The target was a transcriptional regulator from Caldisphaera.

Target sequence: MSTIIKDILVYFEEQGPMSPGDVAQKLNVPRYKVLATIQCLSELGFLESLYSRGSYKIYQISLLGKNALERLKSEESLRDILEESLMNENLLKNNEKGKAEA

Starting minibinder sequence: MKISEYKKELKKLLKAFKKAVKEENGNPEVLETLDDALGFLDDDDDDDEEFVSLVTLMGFFLKYIAKNKNPDFKKLFDRFLEIEDEIEKDVA

Folding the sequences together gives this model.
């Protein structure tokens, strides 16, 4: 069964950069659910912000997000995917102070 | 336990997280995300599998904010994991 999390990542991969409103309209899901899900995904590094002005924000799927989506399509556990991705993001953040992020 | 009862317990817990964030630094982005997460828990339309996946995502968001070594966050996070485990067993 497809979840909102998987559906959101699929749409970002297929459509490219989008706002939460664009996603909510396509999924026919309440805006607050989409916004909260996108915010959590962005905080965890699966989506990245391209543009932010006031309440208008544009996101795109990150490399971590594409990897997570591929693993979700392969029926891997969401928990395992998130756990591994958080560990990798933690390593990247520990290095940000000393060099530019690539 | 019914999903609605789990939602009530999780709302209490997220409100406690929100209070702890306000007392620590009041980060407005974290507070906004917690408010939106509380909105998830007010929605009665989710099926069980959808609810479980959203709780899982929420748990990792909370783990991220708890990594600041505040013992109040760790205690709240440990309680969140207990509830999450119960939900997964019940929903199976």
């Amino acid at each position: 069964m497809s979840t909102i999390i998987k559906d959101i990542l699929v749409y970002f991969e297929e459509q490219g950069p989008m706002s939460p409103g664009d996603v909510a309209q396509k999924l026919n899901v309440p805006r607050y659910k989409v916004l909260a899900t996108i915010q959590c995904l962005s905080e965890l590094g699966f989506l990245e912000s391209l543009y932010s002005r006031g309440s208008y924000k544009i996101y795109q799927i990150s490399l971590l997000g594409k990897n997570a989506l591929e693993r979700l399509k392969s029926e891997e556990s969401l928990r395992d995917i998130l756990e591994e991705s958080l560990m990798n993001e933690n390593l990247l953040k520990n290095n940000e102070k000393g060099k530019a992020e690539a | 336990m019914k999903i609605s009862e789990y939602k009530k317990e999780l709302k209490k817990l997220l409100k406690a997280f929100k209070k702890a964030v306000k007392e620590e630094n009041g980060n407005p982005e974290v507070l906004e995300t917690l408010d939106d997460a509380l909105g998830f828990l007010d929605d009665d339309d989710d099926d069980d599998e959808e609810f479980v996946s959203l709780v899982t995502l929420m748990g990792f968001f909370l783990k991220y904010i708890a990594k600041n070594k505040n013992p109040d966050f760790k205690k709240l996070f440990d309680r969140f994991l207990e509830i999450e485990d119960e939900i997964e067993k019940d929903v199976a």

All structures and binding outcomes described here were predicted by computer, and none was measured in an experiment.

The first binder mutant, E50->D + D85->R, ranked higher than the starting design and became the baseline. On helix 3, the shorter D50 still lay against target I4 and hydrogen-bonded to its backbone, while position 85 on helix 4 had no stable target contact before or after. Binder E49 gained contact with target T3, and binder L54 lost target I5. These contacts did not clearly explain the gain.

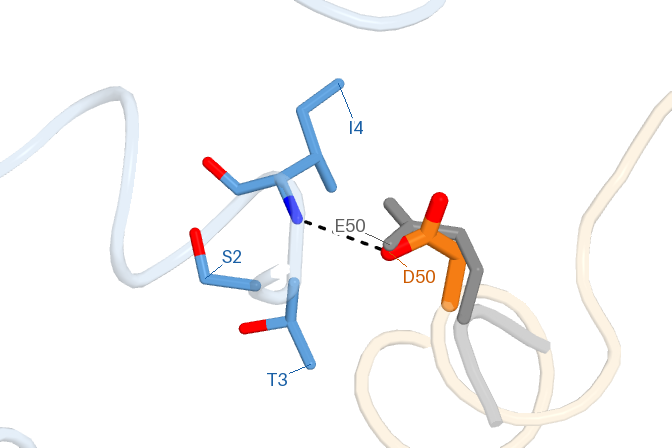
E50->D beside target S2, T3 and I4, with the old side chain in gray, the new one in orange and target residues in blue. These views use one predicted model apiece and draw its polar contacts as dashes; the text follows the consensus of the predictions, so the two can differ.

D36->F + L57->I ranked lower than the baseline. On helix 2, F36 added contact with target L35 but gave up aspartate's hydrogen bond to target Q39. On helix 3, I57 kept target I5, C40, L41 and L44 but no longer reached L82. Either loss could have been responsible.

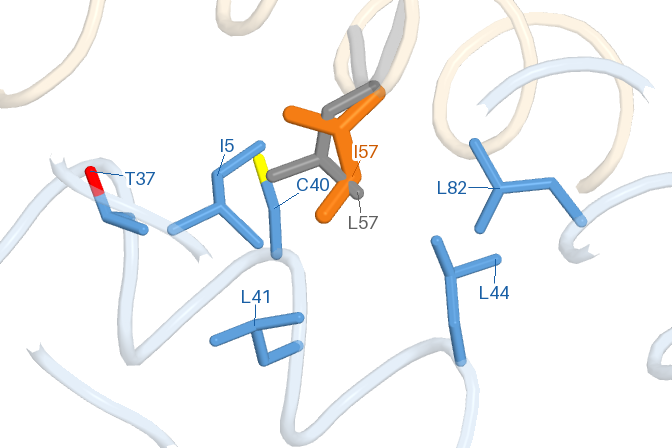
L57->I among target I5, T37, C40, L41, L44 and L82.

A37->V + L57->V was predicted to diminish binding greatly. Position 37 on helix 2 only grazed the target with either side chain. V57 retained target I5 and C40 but lost L41, L44 and L82, suggesting that a short, beta-branched residue could not fill this hydrophobic patch.

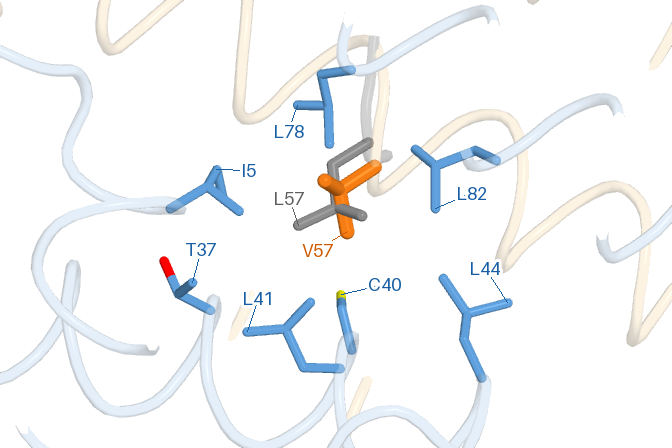
L57->V with target I5, T37, C40, L41, L44, L78 and L82.

The mutant E32->K + E84->D was predicted to be neutral and was not kept. Reversing the charge at position 32 on helix 2 replaced a salt bridge to target K57 with a glancing contact at target L35, apparently at little cost. On helix 4, D84 preserved the salt bridge to target R79.

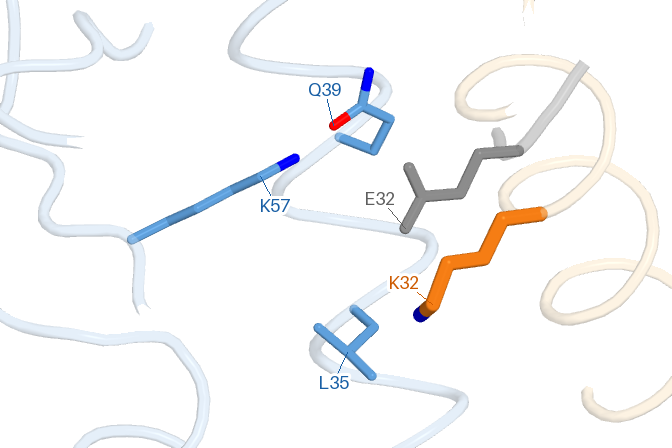
E32->K near target L35, Q39 and K57.

D36->N + F40->Y outperformed the baseline in silico, and both helix 2 mutations were carried forward. N36 kept target A36 and added L35, as phenylalanine had, but its amide also preserved the hydrogen bond to Q39. Y40 rested on target K33 just as F40 had, and binder Y64 gained contact with target L44. Added packing with an intact hydrogen bond may have helped, although neither mutation was tested alone.

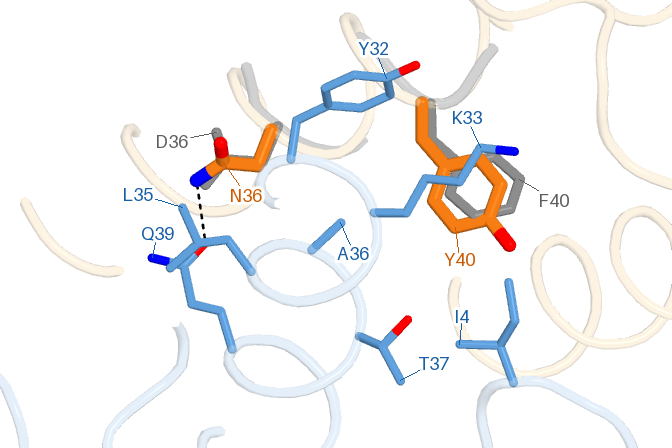
D36->N + F40->Y with target I4, Y32, K33, L35, A36, T37 and Q39.

L57->E + K67->R was predicted to be strongly deleterious. L57 had nestled among target I5, T37, C40 and L41, whereas the binder's loop residue K67 had only brushed target N90. The mutant could not be placed reliably on the target, plausibly because burying a carboxylate in a largely nonpolar patch is costly.

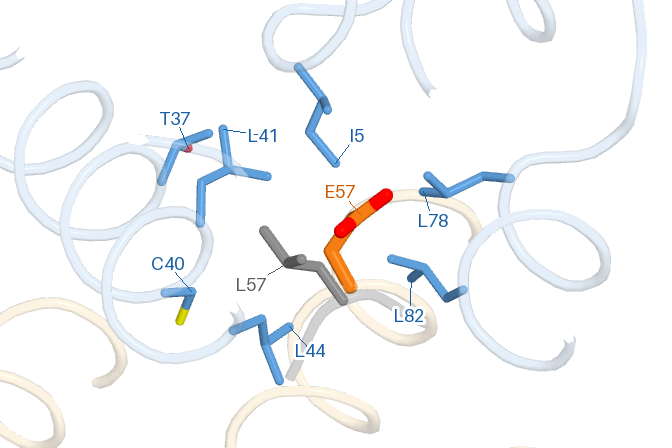
L57->E laid onto the earlier design's pose, with target I5, T37, C40, L41, L44, L78 and L82.

With Y64->F + E88->H, the ranking hardly moved, and the baseline stayed. F64 on helix 3 still leaned on target L44, so the tyrosine hydroxyl seemed dispensable. On helix 4, H88 reduced a salt bridge with target R79 to a faint contact; binder E84, which also paired with R79, may have cushioned the loss.

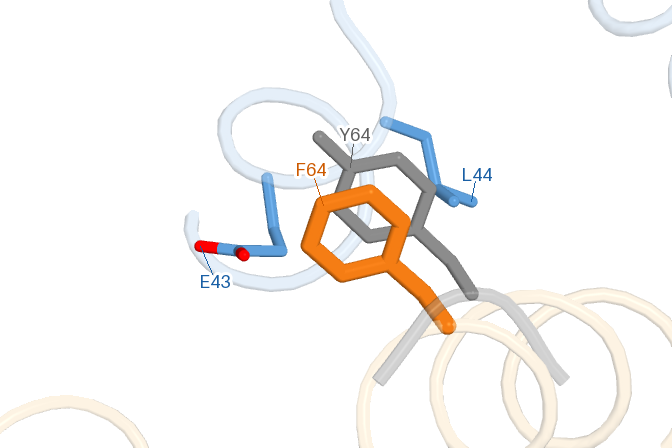
Y64->F beside target E43 and L44.

S53->M + L57->F ranked far lower. On helix 3, S53 had lightly touched target T3, I5 and L78, next to the patch occupied by L57. No dependable binding arrangement emerged for the mutant, so its contacts were unknown. Both replacements were hydrophobic but larger, making crowding a reasonable guess.

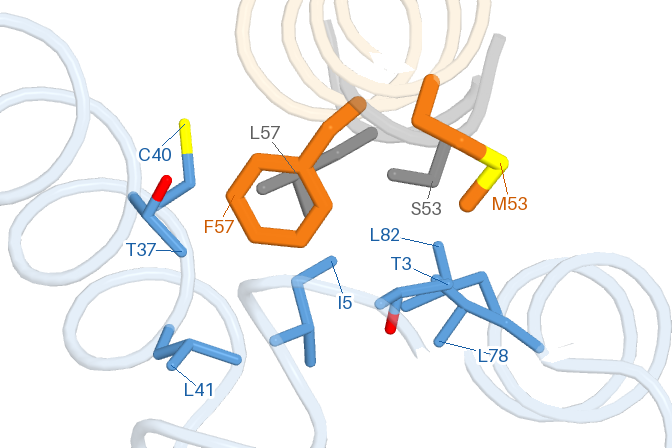
S53->M + L57->F with target T3, I5, T37, C40, L41, L78 and L82.

The loop mutations D45->R + K67->R underperformed in silico. D45 had skimmed target K33, and R45 skimmed both P30 and K33, while R67 lost the marginal contact with target N90. Such slight contacts explained little, though replacing an acid with a positive charge near target K33 may have been unfavorable.

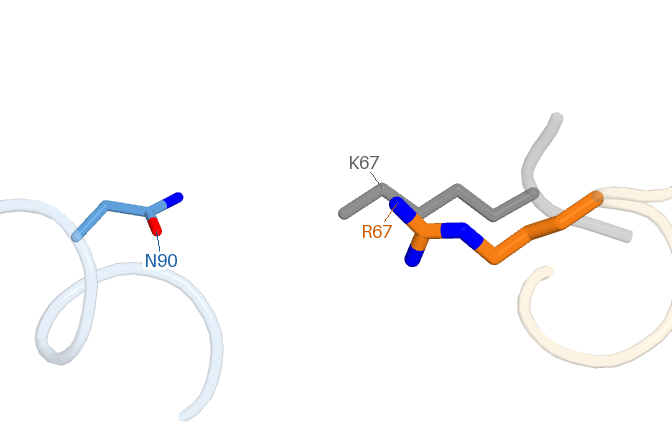
K67->R near target N90.

F61->Y + Y64->R was predicted to boost binding, and this helix 3 pair entered the baseline. Y61 kept the ring's contacts with target C40 and E43. R64 retained target L44, added packing and a backbone hydrogen bond with E43, and formed a salt bridge to E89. Arginine's long stem and charged tip seemed suited to this mixed nonpolar and acidic surface, but its contribution was not isolated.

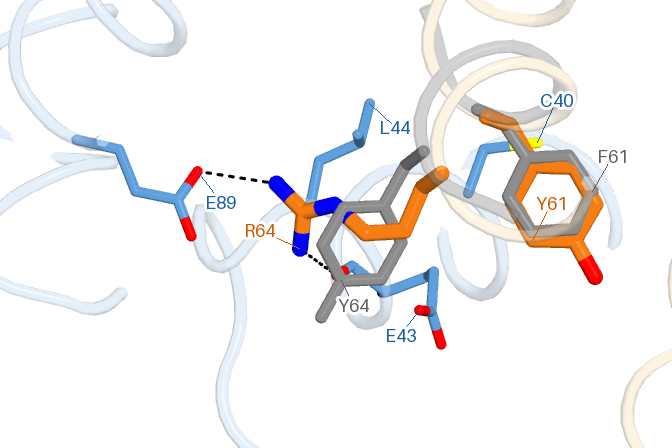
F61->Y + Y64->R with target C40, E43, L44 and E89.

D43->F + M58->Q underperformed by a wide margin in silico. The binder's loop residue D43 had lain against target Y32 and K33, with a hydrogen bond to the former and a salt bridge to the latter. F43 kept only the packing on Y32. Position 58 on helix 3 stayed at the fringe of target C40. Losing the carboxylate was a likely cause, although a polar Q58 might also have disturbed the binder's own packing.

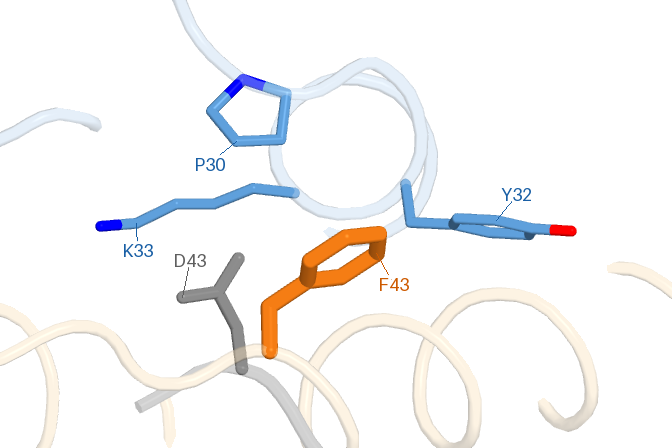
D43->F beside target P30, Y32 and K33.

G39->M + E84->D was predicted to be beneficial and became the baseline. Where glycine on helix 2 had scarcely reached target Y32, methionine settled against it. D84 maintained the salt bridge to target R79, and binder D46 gained one to target K33. Since E84->D had appeared in a neutral pair earlier, position 39 was the likelier contributor, perhaps through packing or a steadier helix.

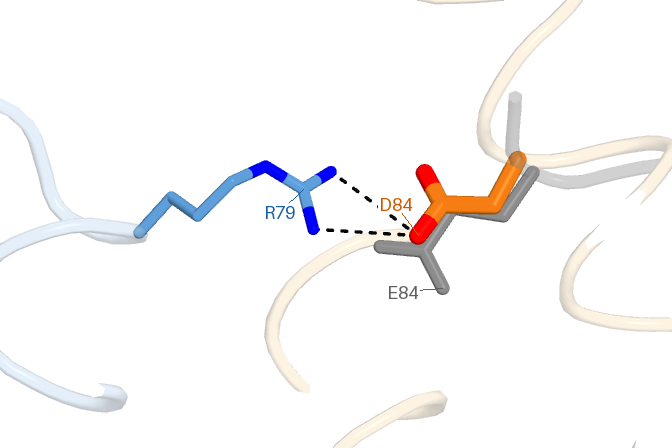
E84->D beside target R79.

N25->L + S53->E ranked level with the baseline and was set aside. Loop position 25 made no lasting target contact in either form. E53 turned serine's light contacts into packing on target T3 and L78 and a hydrogen bond to T3, yet these additions brought no evident advantage.

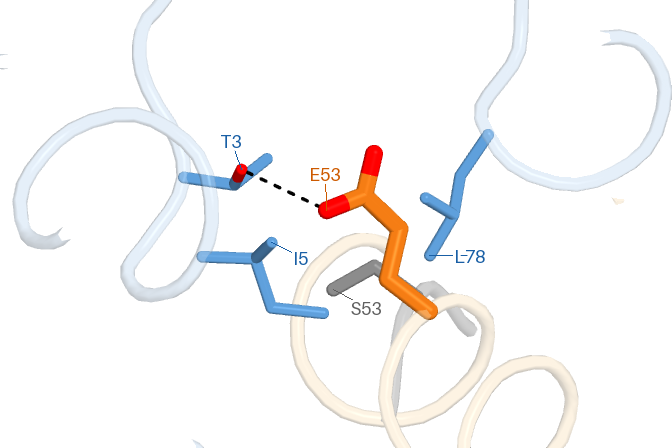
S53->E with target T3, I5 and L78.

Y61->W + R64->Y was predicted to be harmful. W61 still met target C40 and E43. Y64 lay against target E43 and L44 but lacked arginine's backbone hydrogen bond and salt bridge. Elsewhere, binder E32 lost its hydrogen bond to target Q39, and binder E29 sat near the like-charged target E43. The cost could have come from the lost polar contacts or from accommodating a bulkier ring.

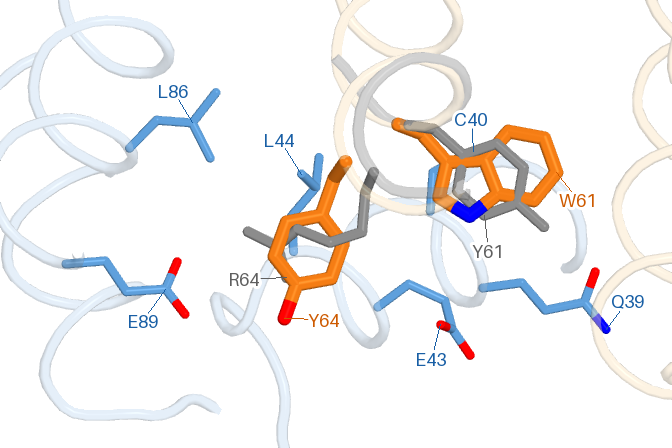
Y61->W + R64->Y with target Q39, C40, E43, L44, L86 and E89.

For M58->L + R64->L, the prediction was neutral, leaving the baseline in place. L58, like methionine, hardly reached target C40. L64 kept only the packing on target E43, losing the hydrogen bond, the contact with L44 and the bridge to E89. This argued against arginine's polar contacts being essential, and cast more suspicion on W61 in the preceding mutant.

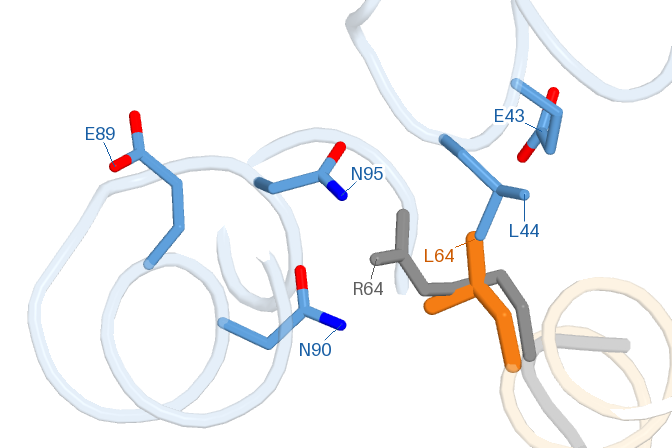
R64->L near target E43, L44, E89, N90 and N95.

E49->D + D84->Y was predicted to be harmless but offered no gain. On helix 3, the shorter D49 drew back from target T3, and Y84 exchanged the salt bridge to target R79 for a slight touch. As with the earlier change at binder position 88, removing one acid near R79 seemed tolerable.

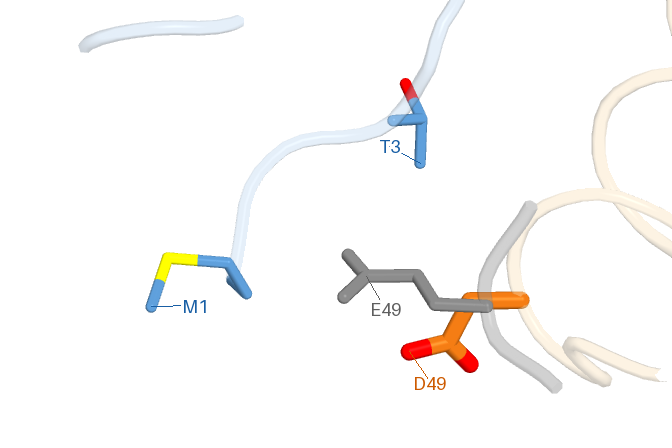
E49->D beside target M1 and T3.

D47->S + E49->K performed about as well as the baseline in silico and was not adopted. Loop position 47 remained on the edge of target M1. K49 kept target T3 and added a hydrogen bond to the M1 backbone, so this site appeared to accept either charge.

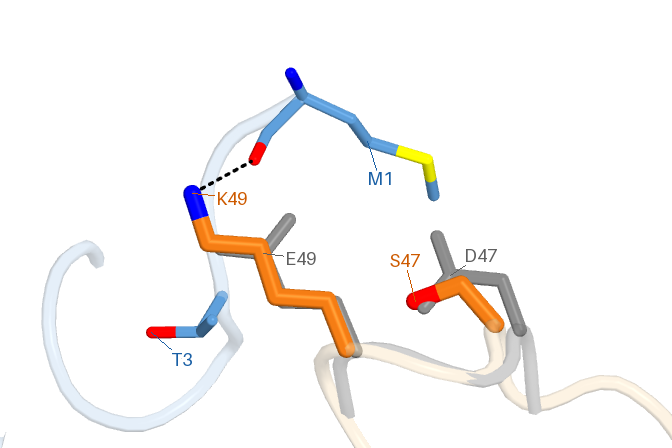
D47->S + E49->K with target M1 and T3.

E29->Q + M39->A left the ranking essentially unchanged. Position 29 on helix 2 only grazed target K57 either way, and A39 still rested against target Y32. Methionine's length therefore seemed unnecessary, and simply replacing glycine may have been what mattered earlier.

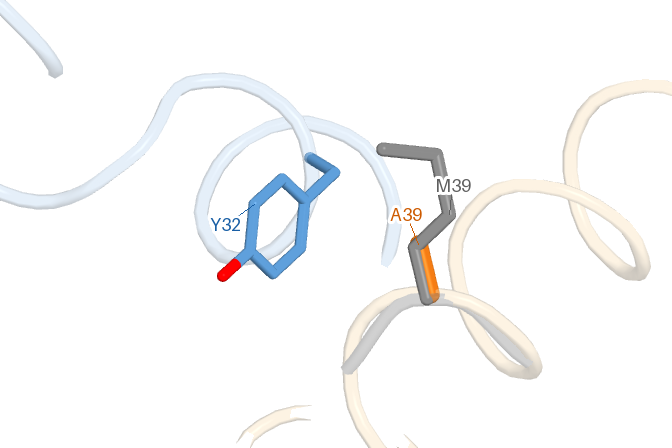
M39->A beside target Y32.

The best design overall carried E50->D + D85->R + D36->N + F40->Y + F61->Y + Y64->R + G39->M + E84->D. It ranked far higher than the start, and its interface was predicted with confidence.

Final sequence: MKISEYKKELKKLLKAFKKAVKEENGNPEVLETLDNALMYLDDDDDDDEDFVSLVTLMGFYLKRIAKNKNPDFKKLFDRFLEIDREIEKDVA

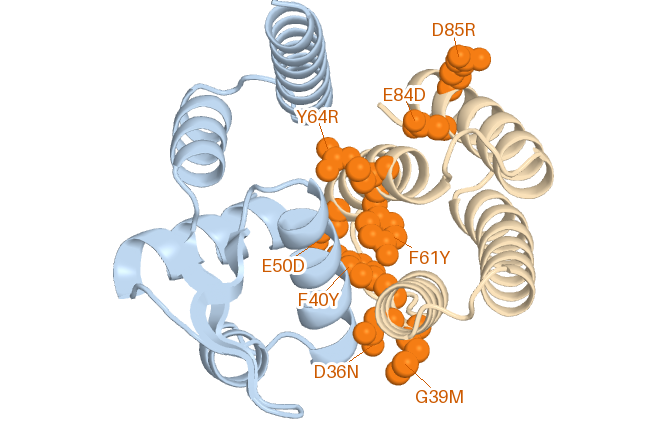
The final complex, with the target in pale blue, the binder in pale orange and side chains that differ from the start as orange spheres.

Against this target, the predictions favored a hydrophobic center on binder helix 3, with L57 against target I5, T37, C40 and L41. Every mutant that replaced this leucine with a beta-branched, aromatic or charged residue ranked lower, although each carried a second mutation. Beside it, binder F60, never varied, covered target L44, L82, E83 and L86. Binder Y61 with R64 suited the surface around target E43, with leucine also tolerated at 64 and tryptophan suspect at 61.

Around that center, the predictions favored a hydrogen-bonding N36 facing target Q39, methionine or alanine at 39 against target Y32, and Y40 with acidic D43 and D46 around target K33. Binder D50 engaged the backbone of target I4, and acids at binder positions 84 and 88 paired with target R79, though either seemed individually replaceable. The main changes to avoid were replacing binder L57, removing the carboxylate at 43, and bringing positive charge into the loop facing target K33.